Student: What is the target, and where does the binder sit on it?

Tutor: It is a putative carbohydrate metabolism domain-containing protein from Sphingobacteriaceae, possibly just one domain of it. The site combines short helical stretches with neighboring loops. All structures and outcomes here are computed predictions, not measurements.

Student: The target's sequence is: MLPALFTGCIKKALPNIEADILSVVSREGDFFADPVVTNKEVKLFVDDQKVDVKAYVFAFTLSRGASSVPQSGSVQDFTEPVVYTVTSENGEFSKKYTVTMTDERVTFMPLEYDFENYVIHDKNKYTEFFHLRDGRRQDTWDSGNAGFVFSISPITKKQPALYPMQFSTTVHSGETAVKLETKSTGTFGAGAKKPIAAGNIFMGEFDAGNVMGDPLQSTHFGRPIEGAPDSFSGFYHYTPGKQVIDHNSRPMANAKDTCSIVAVLFDADELKSRTKVDYLDGTNLLTDKSIVATALLYDGEAAAAKDFKAFDIPFKYVKVPEVEGFAGGKYKLAIVLSASKNGDIFQGAVGSVLLVDDIKITIK

The starting design, an 83-residue minibinder, is: RRRRFRRRARFRDDDGDSFTLGPDDLVLEVDLDRGLVVYDRDDGEIIAEEDAPEEVDEDFDPEDFAEYFRAFRPFFRERLRER

Modelled complex:
Amino acid sequence: MLPALFTGCIKKALPNIEADILSVVSREGDFFADPVVTNKEVKLFVDDQKVDVKAYVFAFTLSRGASSVPQSGSVQDFTEPVVYTVTSENGEFSKKYTVTMTDERVTFMPLEYDFENYVIHDKNKYTEFFHLRDGRRQDTWDSGNAGFVFSISPITKKQPALYPMQFSTTVHSGETAVKLETKSTGTFGAGAKKPIAAGNIFMGEFDAGNVMGDPLQSTHFGRPIEGAPDSFSGFYHYTPGKQVIDHNSRPMANAKDTCSIVAVLFDADELKSRTKVDYLDGTNLLTDKSIVATALLYDGEAAAAKDFKAFDIPFKYVKVPEVEGFAGGKYKLAIVLSASKNGDIFQGAVGSVLLVDDIKITIK
Amino acid sequence: RRRRFRRRARFRDDDGDSFTLGPDDLVLEVDLDRGLVVYDRDDGEIIAEEDAPEEVDEDFDPEDFAEYFRAFRPFFRERLRER
């Protein structure tokens, strides 16, 4: 009686259900940085002076048995993002990839801020903070100071102390800290229903183009971050002003002004694909669906001592970020600091002062 | 109620600088000691004013006045219309 060793080794593999772009097929010299492939996005880093972006051959590999429309290696116009629909071998699953071509090199934000480097604007005399990276100025921060110039009478002798964002020699460490002071916009500003300008500093750029018409859209928030942030820490000292007023300059009895110390991590690639801009602004900083994580501190209490108070705020994640996306600048962090939490609706107390020093972002 | 133009012209006497920047019915005048005044060209009525600052920049750039006036022109026109 023979033992029944029957090895029927012919079996059919089940059709693949995966619908992924696995890798980019590099043509020699096309990319100045490695392409970034995430779950639904591909970013190509090309010098648009060296390639014809209007007729580019983009080639890639797929999950086994998957197909793509447009096909791998087809000629496409990358002046705008191109959408590729990848379909699994079994035909039941599909995924849309947004493929973006850029000539912008990613410059990541520093993770520590001691506020020791500043200049005074030559004409307007306001403070501008910066970092030195390899001996070159990096402008991570901006403020509403350029817009506040319009609240200063043209015959006023300008100086740093007139502006909502200043340097301070009252510090936690080193020589200087940032001073955020809520200011009156004067009689004409009050008549325009904008009686205060909150002391603020933020990561991003201020667009002075139509500050009188669309002030919430003048602040463009976000800088690329190199990895997923874990905590937001630093030192602050707050003194609320005496009297909160609303946008009509009416006193708000029993109201106390409140500072705001906020960090928002967001998916700038998703934001850009949906809204055509890669920044948050005053209309959506805390509400946009591109938000991945937040770290928030609000404090209305006057400091009891002269010493700075420490803060250490863990990031609260509402989405799981794609680790590969950080290298391509997919994720941006917006740090937004304000002496008046409601300054975006022109409500606050003149003389509210927030001092901040020695900010640190810890990466996981 | 209309004001006499002679009284409006006193903001333009020899002890200060005056700049007329309004293309329409509005005039912005400056007196380095007294401040800024916006008035209706036709009847001289003051529609907005701001006191002189504690520290004056005697070397101010006249183009800064044009920018300042343009930034606040919608407010000045609203005040004129409400009269």
């Amino acid at each position: 009686m023979l033992p029944a060793l029957f090895t029927g080794c012919i079996k059919k593999a089940l059709p693949n259900i995966e619908a992924d772009i696995l890798s980019v097929v590099s043509r020699e010299g096309d990319f100045f940085a490695d392409p970034v492939v995430t779950n639904k996005e591909v970013k190509l880093f090309v010098d648009d002076q060296k390639v014809d972006v209007k007729a580019y051959v983009f080639a890639f590999t797929l999950s086994r048995g998957a197909s793509s429309v447009p096909q791998s290696g087809s000629v496409q116009d990358f002046t705008e993002p191109v959408v590729y629909t990848v379909t699994s071998e079994n035909g039941e699953f599909s995924k849309k990839y947004t493929v973006t071509m850029t000539d912008e090199r990613v410059t990541f934000m520093p993770l520590e801020y001691d506020f020791e480097n500043y200049v005074i604007h030559d004409k307007n005399k306001y403070t501008e903070f910066f970092h030195l990276r390899d001996g070159r100025r990096q402008d991570t921060w901006d403020s509403g100071n350029a817009g506040f110039v319009f609240s200063i009478s043209p015959i006023t002798k300008k100086q740093p102390a007139l502006y909502p964002m200043q340097f301070s020699t009252t510090v936690h460490s080193g020589e200087t800290a940032v001073k955020l002071e809520t200011k009156s916009t004067g009689t004409f500003g009050a008549g325009a229903k904008k009686p205060i300008a909150a002391g603020n500093i933020f990561m991003g750029e201020f667009d002075a183009g139509n500050v009188m018409g669309d002030p919430l859209q003048s602040t463009h928030f976000g800088r690329p971050i190199e990895g997923a942030p874990d905590s937001f820490s630093g030192f602050y000292h707050y003194t609320p002003g005496k009297q909160v007023i609303d946008h009509n300059s009416r006193p708000m009895a029993n109201a106390k002004d409140t500072c705001s110390i906020v960090a928002v991590l967001f998916d700038a690639d998703e934001l850009k694909s949906r809204t055509k801009v890669d920044y948050l602004d005053g209309t959506n900083l805390l509400t946009d669906k591109s938000i991945v994580a937040t770290a928030l501190l609000y404090d209305g209490e006057a400091a009891a001592a002269k010493d700075f108070k420490a803060f250490d705020i863990p990031f609260k994640y509402v989405k799981v970020p794609e680790v590969e996306g950080f290298a391509g600048g997919k994720y941006k962090l917006a740090i937004v600091l304000s002496a008046s939490k409601n300054g975006d609706i022109f409500q606050g107390a003149v003389g509210s002062v927030l001092l901040v020093d020695d900010i640190k972002i810890t990466i996981k | 109620r209309r004001r006499r133009f002679r009284r409006r012209a006193r903001f333009r006497d020899d002890d200060g600088d005056s700049f007329t920047l309004g293309p329409d019915d509005l005039v912005l005048e400056v007196d380095l000691d007294r401040g800024l005044v916006v008035y209706d060209r036709d009847d001289g009525e003051i529609i907005a004013e701001e006191d002189a600052p504690e520290e004056v920049d005697e070397d101010f750039d006249p183009e800064d006045f044009a920018e300042y006036f343009r930034a606040f022109r919608p407010f000045f026109r609203e005040r004129l219309r409400e009269r």

How do they meet?

Tutor: The binder's helix lays aromatic side chains against the target's Phe150, Pro154, Phe188 and Met212. Its strands and loops surround target Ile155, with backbone hydrogen bonds to Ile155 and Lys157. Binder Asp61 and Asp64 form salt bridges with target Lys123.

Student: What does p.Tyr68Arg, in the binder's helix, do?

Tutor: This mutant is expected to be a weaker binder. Tyr68 rests against target Ser153, Pro154 and Phe188, whereas with arginine the model finds no reliable pose. A flexible, charged chain is probably a poor substitute for a ring on this largely nonpolar patch. The starting sequence remains the working design.

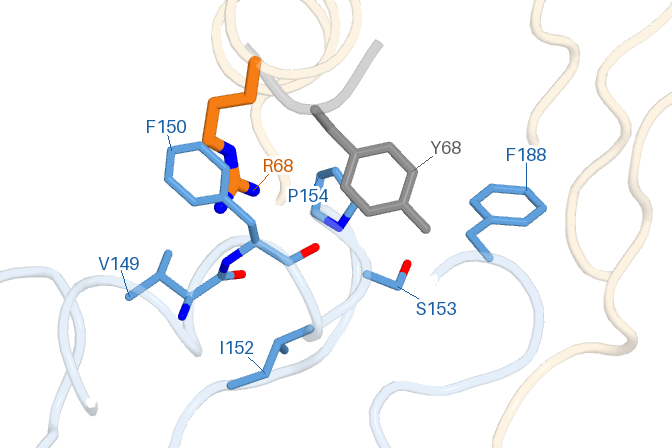
The p.Tyr68Arg mutant laid onto the earlier pose near target Ser153, Pro154 and Phe188, with the old side chain gray, the new one orange and target residues blue. Throughout, dashed lines are the polar contacts of just the one model drawn; some don't hold up in repeat predictions, and the text doesn't count them.

Student: And p.Pro23Asp/p.Phe72Tyr, in a loop and the helix?

Tutor: By the model, it is more likely to bind, and it becomes the working design. Tyr72 keeps phenylalanine's contacts with target Phe150, Phe188 and Met212, and adds a hydrogen bond to the Phe150 backbone. Binder Phe75 also trades target Phe188 for Ala192. Position 23 makes no lasting contact either way, so the new hydroxyl is a plausible cause, though the swaps come together and neither can take the credit.

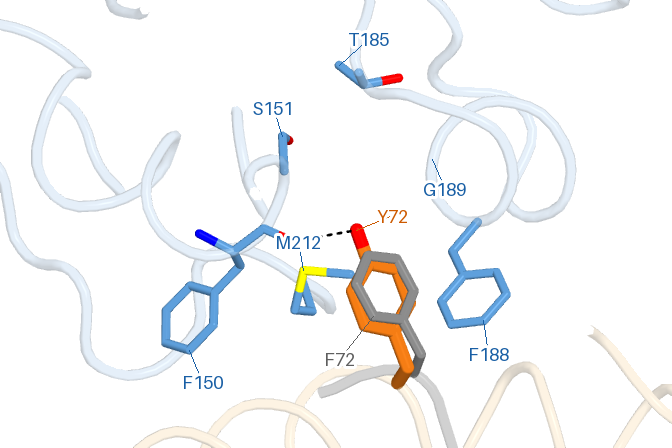
The p.Phe72Tyr swap beside target Phe150, Phe188 and Met212.

Student: What about p.Ile47Leu, in the fourth strand?

Tutor: It is expected to bind about as well as the working design, so it is not kept. Neither isomer steadily touches the target. Binder Glu50 gains hydrogen bonds to target Thr187, without an evident benefit.

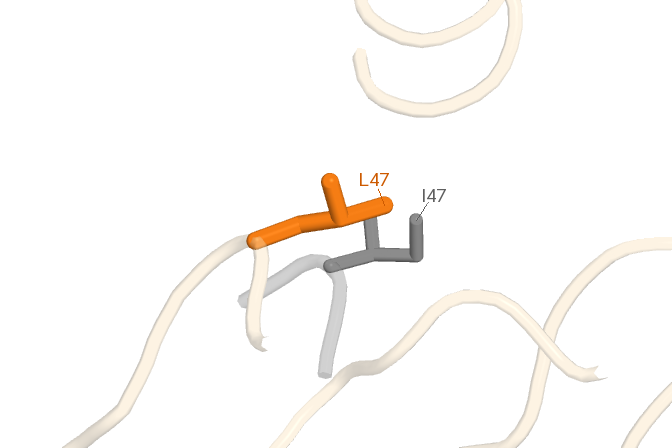
The p.Ile47Leu swap, with no target residue close enough to draw.

Student: How does p.Tyr68Glu/p.Phe76Asn, both in the helix, fare?

Tutor: It is far less likely to bind, by the model, which cannot place it with confidence. In the working design, Tyr68 touches target Phe150, Pro154 and Phe188, and Phe76 also meets Phe188. Replacing both rings with smaller polar groups presumably strips nonpolar cover from that patch, but their shares of the loss cannot be separated. We drop both.

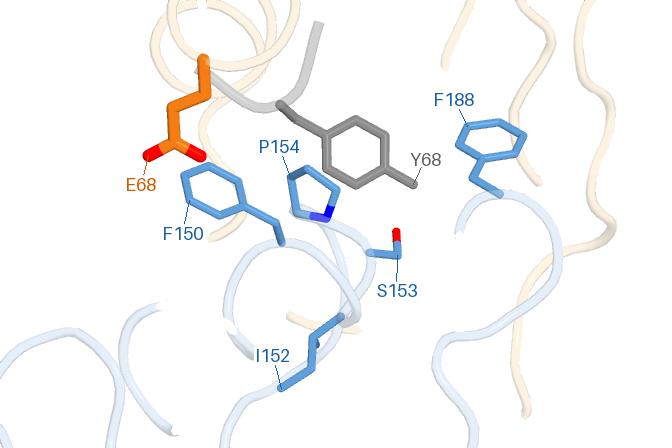
The p.Tyr68Glu swap, with the mutant laid onto the earlier pose near target Phe150, Pro154 and Phe188.

Student: Take p.Glu49Arg/p.Tyr72Arg, in the fourth strand and the helix.

Tutor: A weaker binder is expected, so the working design stands. Arg72 retains the hydrogen bond to the target's Phe150 backbone and the contact with Phe188, but loses the packing against Phe150 and Met212. Glu49 only grazes target Thr187 and Phe188, and Arg49 has no steady partner. Binder Ala48 and Glu50 leave Phe188 too. The hydrogen bond may not suffice without the ring, although either swap could contribute.

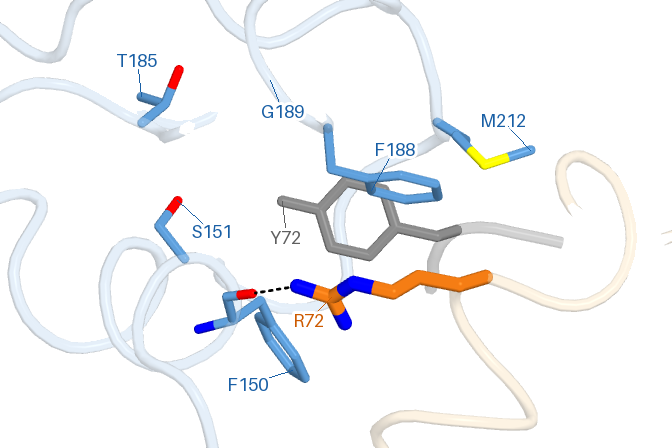
The p.Tyr72Arg swap near target Phe150, Phe188 and Met212.

Student: What happens with p.Phe11Leu, in a loop?

Tutor: By the model, it is about equally likely to bind. Neither side chain makes lasting contact with the target, which fits the neutral result. Phe11 stays.

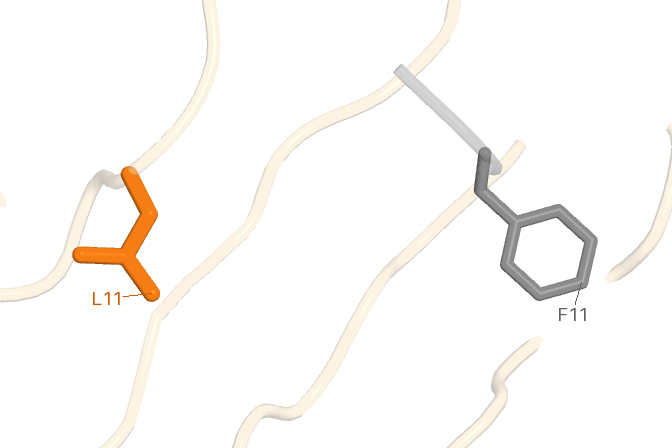
The p.Phe11Leu swap, with the old binder laid onto the new pose and no target residue near enough to draw.

Student: And p.Asp31Glu/p.Asp64Tyr, in the second strand and the helix?

Tutor: That mutant is expected to be a much weaker binder and is discarded. No dependable pose emerges. Asp31 only brushes target Ile155, and glutamate preserves its charge, while tyrosine cannot reproduce Asp64's salt bridge with target Lys123. That makes position 64 the likelier cause, though this pair alone cannot establish it.

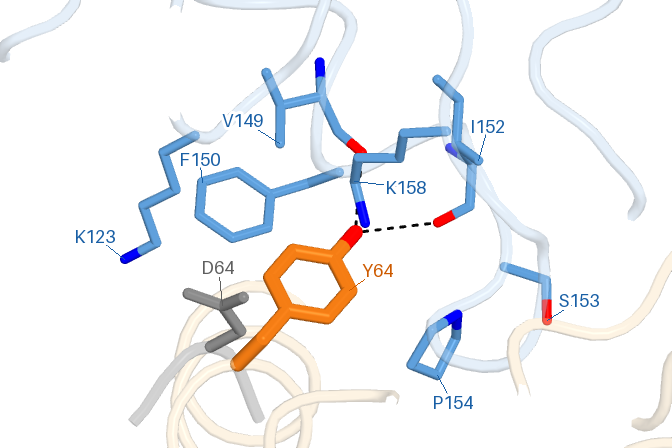
The p.Asp64Tyr swap of the double mutant, near target Lys123, Pro154 and Lys158.

Student: What comes of p.Phe19Leu, in the first strand?

Tutor: Its chance of binding is essentially unchanged, by the model, and we keep Phe19. Neither residue holds a contact with the target. Binder Phe65 loses touch with target Ile155, apparently at little cost.

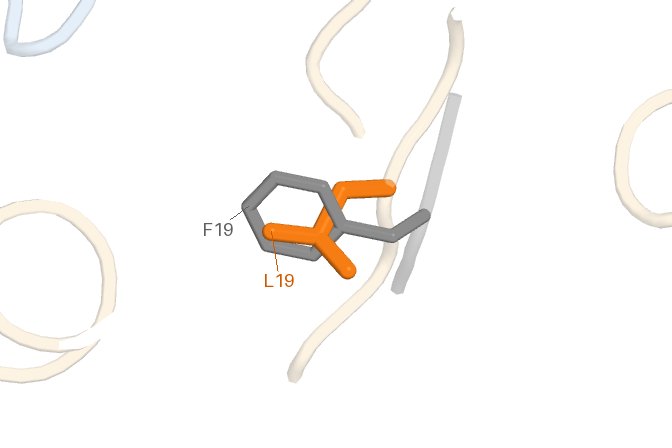
The p.Phe19Leu swap, with no target residue within drawing range.

Student: What about p.Asp64Tyr by itself?

Tutor: The model makes it far less likely to bind, so this swap is enough for a large predicted loss. Tyr64 lies against target Lys123 and Val149 and hydrogen bonds to Asn124, but the salt bridge is gone. Binder Glu50 also loses target Phe188, and binder Ala71 loses Met212. The new contacts seem not to compensate for the missing charge, or the bulky ring may disturb the fit. Asp64 stays.

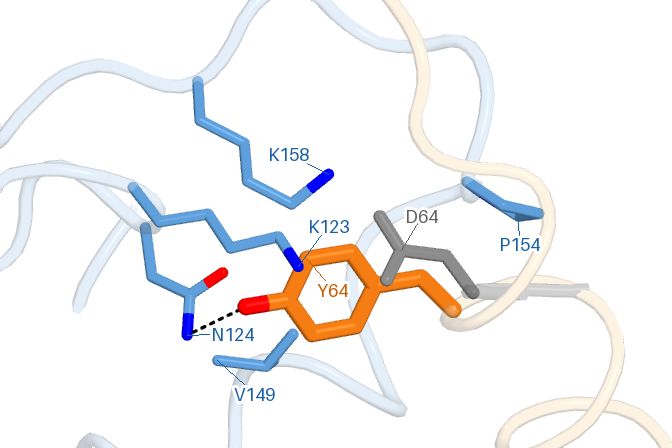
The p.Asp64Tyr swap beside target Lys123, Asn124 and Val149.

Student: How about p.Glu67Gln/p.Phe76Val, both in the helix?

Tutor: A much weaker binder is expected, with no trustworthy pose, and we keep neither swap. Glu67 scarcely reaches target Phe150, while Phe76 sits against target Phe188. Valine is nonpolar but short, and its branching suits helices poorly. Both mutants that replace Phe76 fare badly, suggesting its ring matters, but each carries another swap.

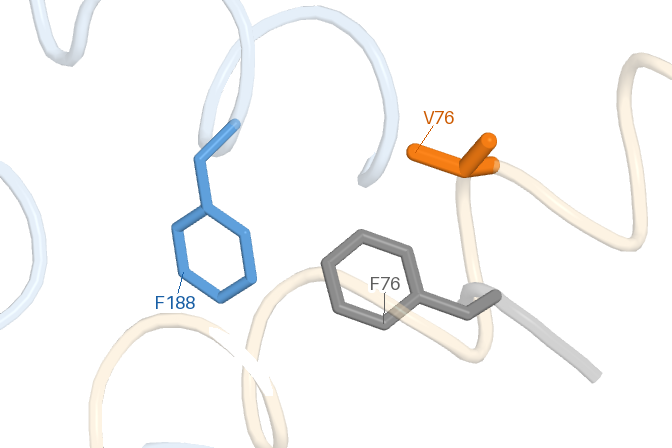
The p.Phe76Val swap near target Phe188.

Student: What does p.Tyr72Gly do in the helix?

Tutor: It is expected to be a far weaker binder, so Tyr72 remains. The hydrogen bond to target Phe150 and the packing on Phe150 and Met212 vanish, leaving a faint touch on Phe188. Binder Ala48 and Glu50 lose Phe188, and binder Phe60 loses target Ile155. Glycine probably leaves a hollow and may loosen the helix. As with Arg72, the loss fits a need for a ring here.

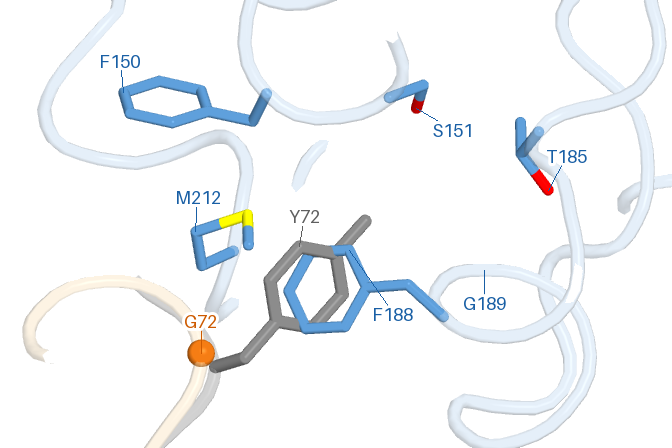
The p.Tyr72Gly swap near target Phe150, Phe188 and Met212.

Student: And p.Phe75Leu, further along the helix?

Tutor: This one is expected to be a stronger binder, and it joins Asp23 and Tyr72 in the working design. Phe75 lies against target Gly191 and Ala192, whereas Leu75 meets Gly191 and Phe188. Leucine keeps the position nonpolar, favors helices, and may fit the target's helical surface more easily than a rigid ring.

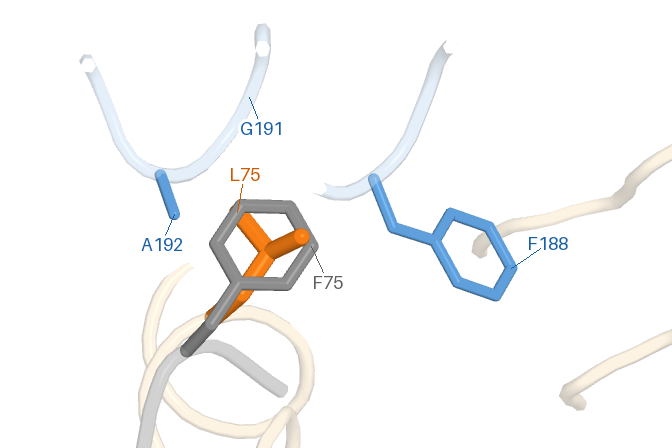
The p.Phe75Leu swap beside target Phe188, Gly191 and Ala192.

Student: What is the effect of p.Val56Phe, in a loop?

Tutor: By the model, it is less likely to bind, and Val56 stays. Valine skims target Ile155 and Lys157, and phenylalanine merely skims Thr156 as well. Binder Glu50 and Tyr68 even gain contacts, with target Thr187 and Ser153 respectively, so the contacts do not explain the loss. The larger ring might strain this loop, where binder Glu55 and Asp57 bond to the target's backbone.

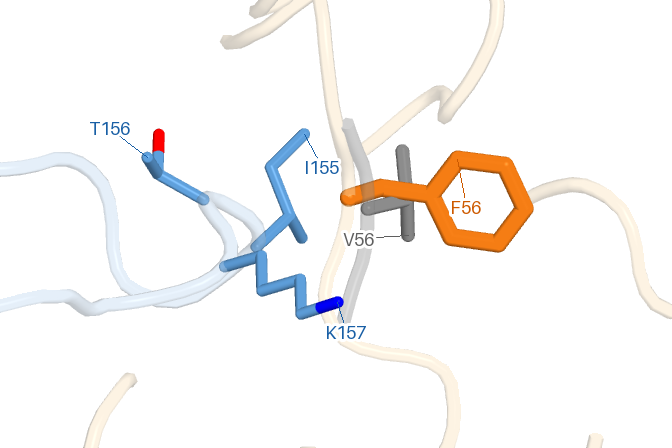
The p.Val56Phe swap near target Ile155, Thr156 and Lys157.

Student: What about p.Leu28Phe, in the second strand?

Tutor: It is more likely to bind, by the model, and Phe28 enters the working design. Neither residue steadily contacts the target, so the effect is probably indirect. Binder Val30 gains contact with target Ile155, and binder Leu36 and Val38 reach target Phe188, while binder Phe65 leaves Ile155 and Leu75 leaves Phe188. The larger side chain may adjust how the strands sit against the target.

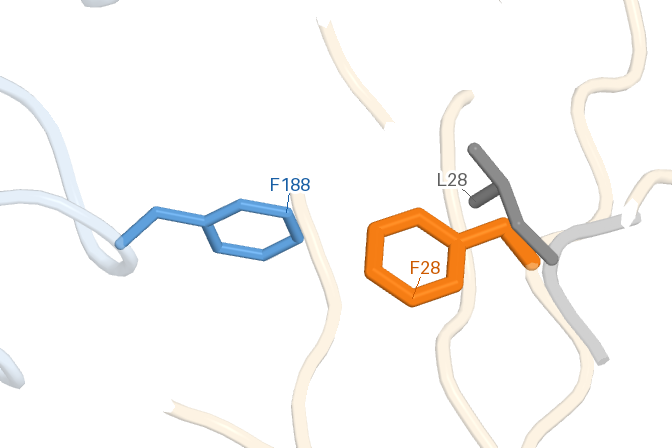
The p.Leu28Phe swap, with target Phe188 drawn.

Student: And p.Val30His/p.Phe65Leu, in the second strand and the helix?

Tutor: The pair is expected to make a weaker binder and is not kept. His30 still touches target Ile155 and Leu65 still touches Pro154, like the residues they replace. However, binder Leu32 loses Ile155, and Leu36 and Val38 lose target Phe188, although Leu75 regains it. The more polar histidine or the smaller leucine could be unsettling the strands, and we cannot tell which.

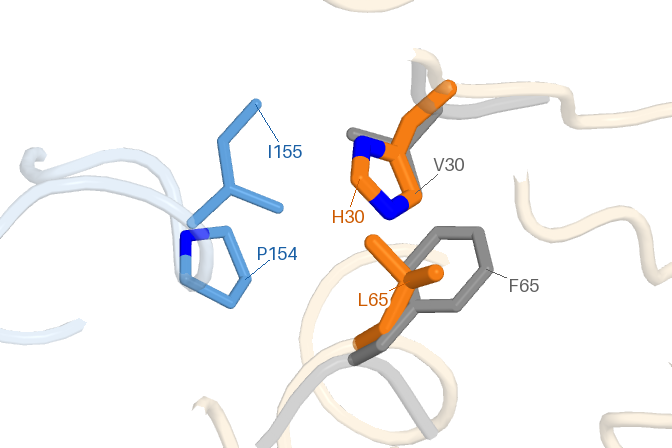
The p.Val30His/p.Phe65Leu swaps beside target Pro154 and Ile155.

Student: Which design comes out best overall?

Tutor: The one carrying p.Pro23Asp/p.Leu28Phe/p.Phe72Tyr/p.Phe75Leu. It is expected to be a much stronger binder than the starting design, and its interface is predicted with confidence.

Its sequence is: RRRRFRRRARFRDDDGDSFTLGDDDLVFEVDLDRGLVVYDRDDGEIIAEEDAPEEVDEDFDPEDFAEYFRAYRPLFRERLRER

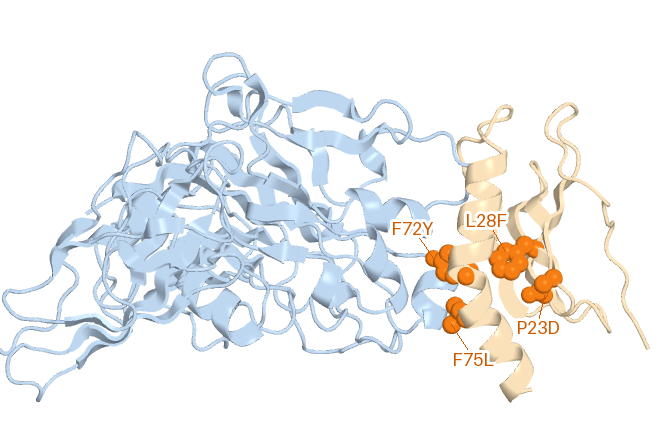
The whole final complex, with the target pale blue, the binder pale orange and side chains that differ from the start as orange spheres.

Student: So what does this target want from a binder?

Tutor: The predictions favor nonpolar cover over the target's Phe150, Pro154, Phe188 and Met212. On the binder's helix, that means rings at 68, 72 and probably 76, with Tyr72 also bonding to the Phe150 backbone, and leucine rather than phenylalanine at 75. Phenylalanine at 28 seems to help indirectly, as binder Leu36 and Val38 join Ala48 against target Phe188.

The best design also surrounds target Ile155 with Val30, Leu32, Pro53 and Phe60, and pairs backbones through Glu55 and Asp57. Its Asp61 and Asp64 face target Lys123, with Asp64 reaching Lys158 too.

The predictions argue against charged residues at 68, removing the ring at 72, trading the acid at 64 for tyrosine, or putting a bulky ring at 56. With less certainty, since they change only in double mutants, they favor leaving Val30, Phe65 and Phe76 in place.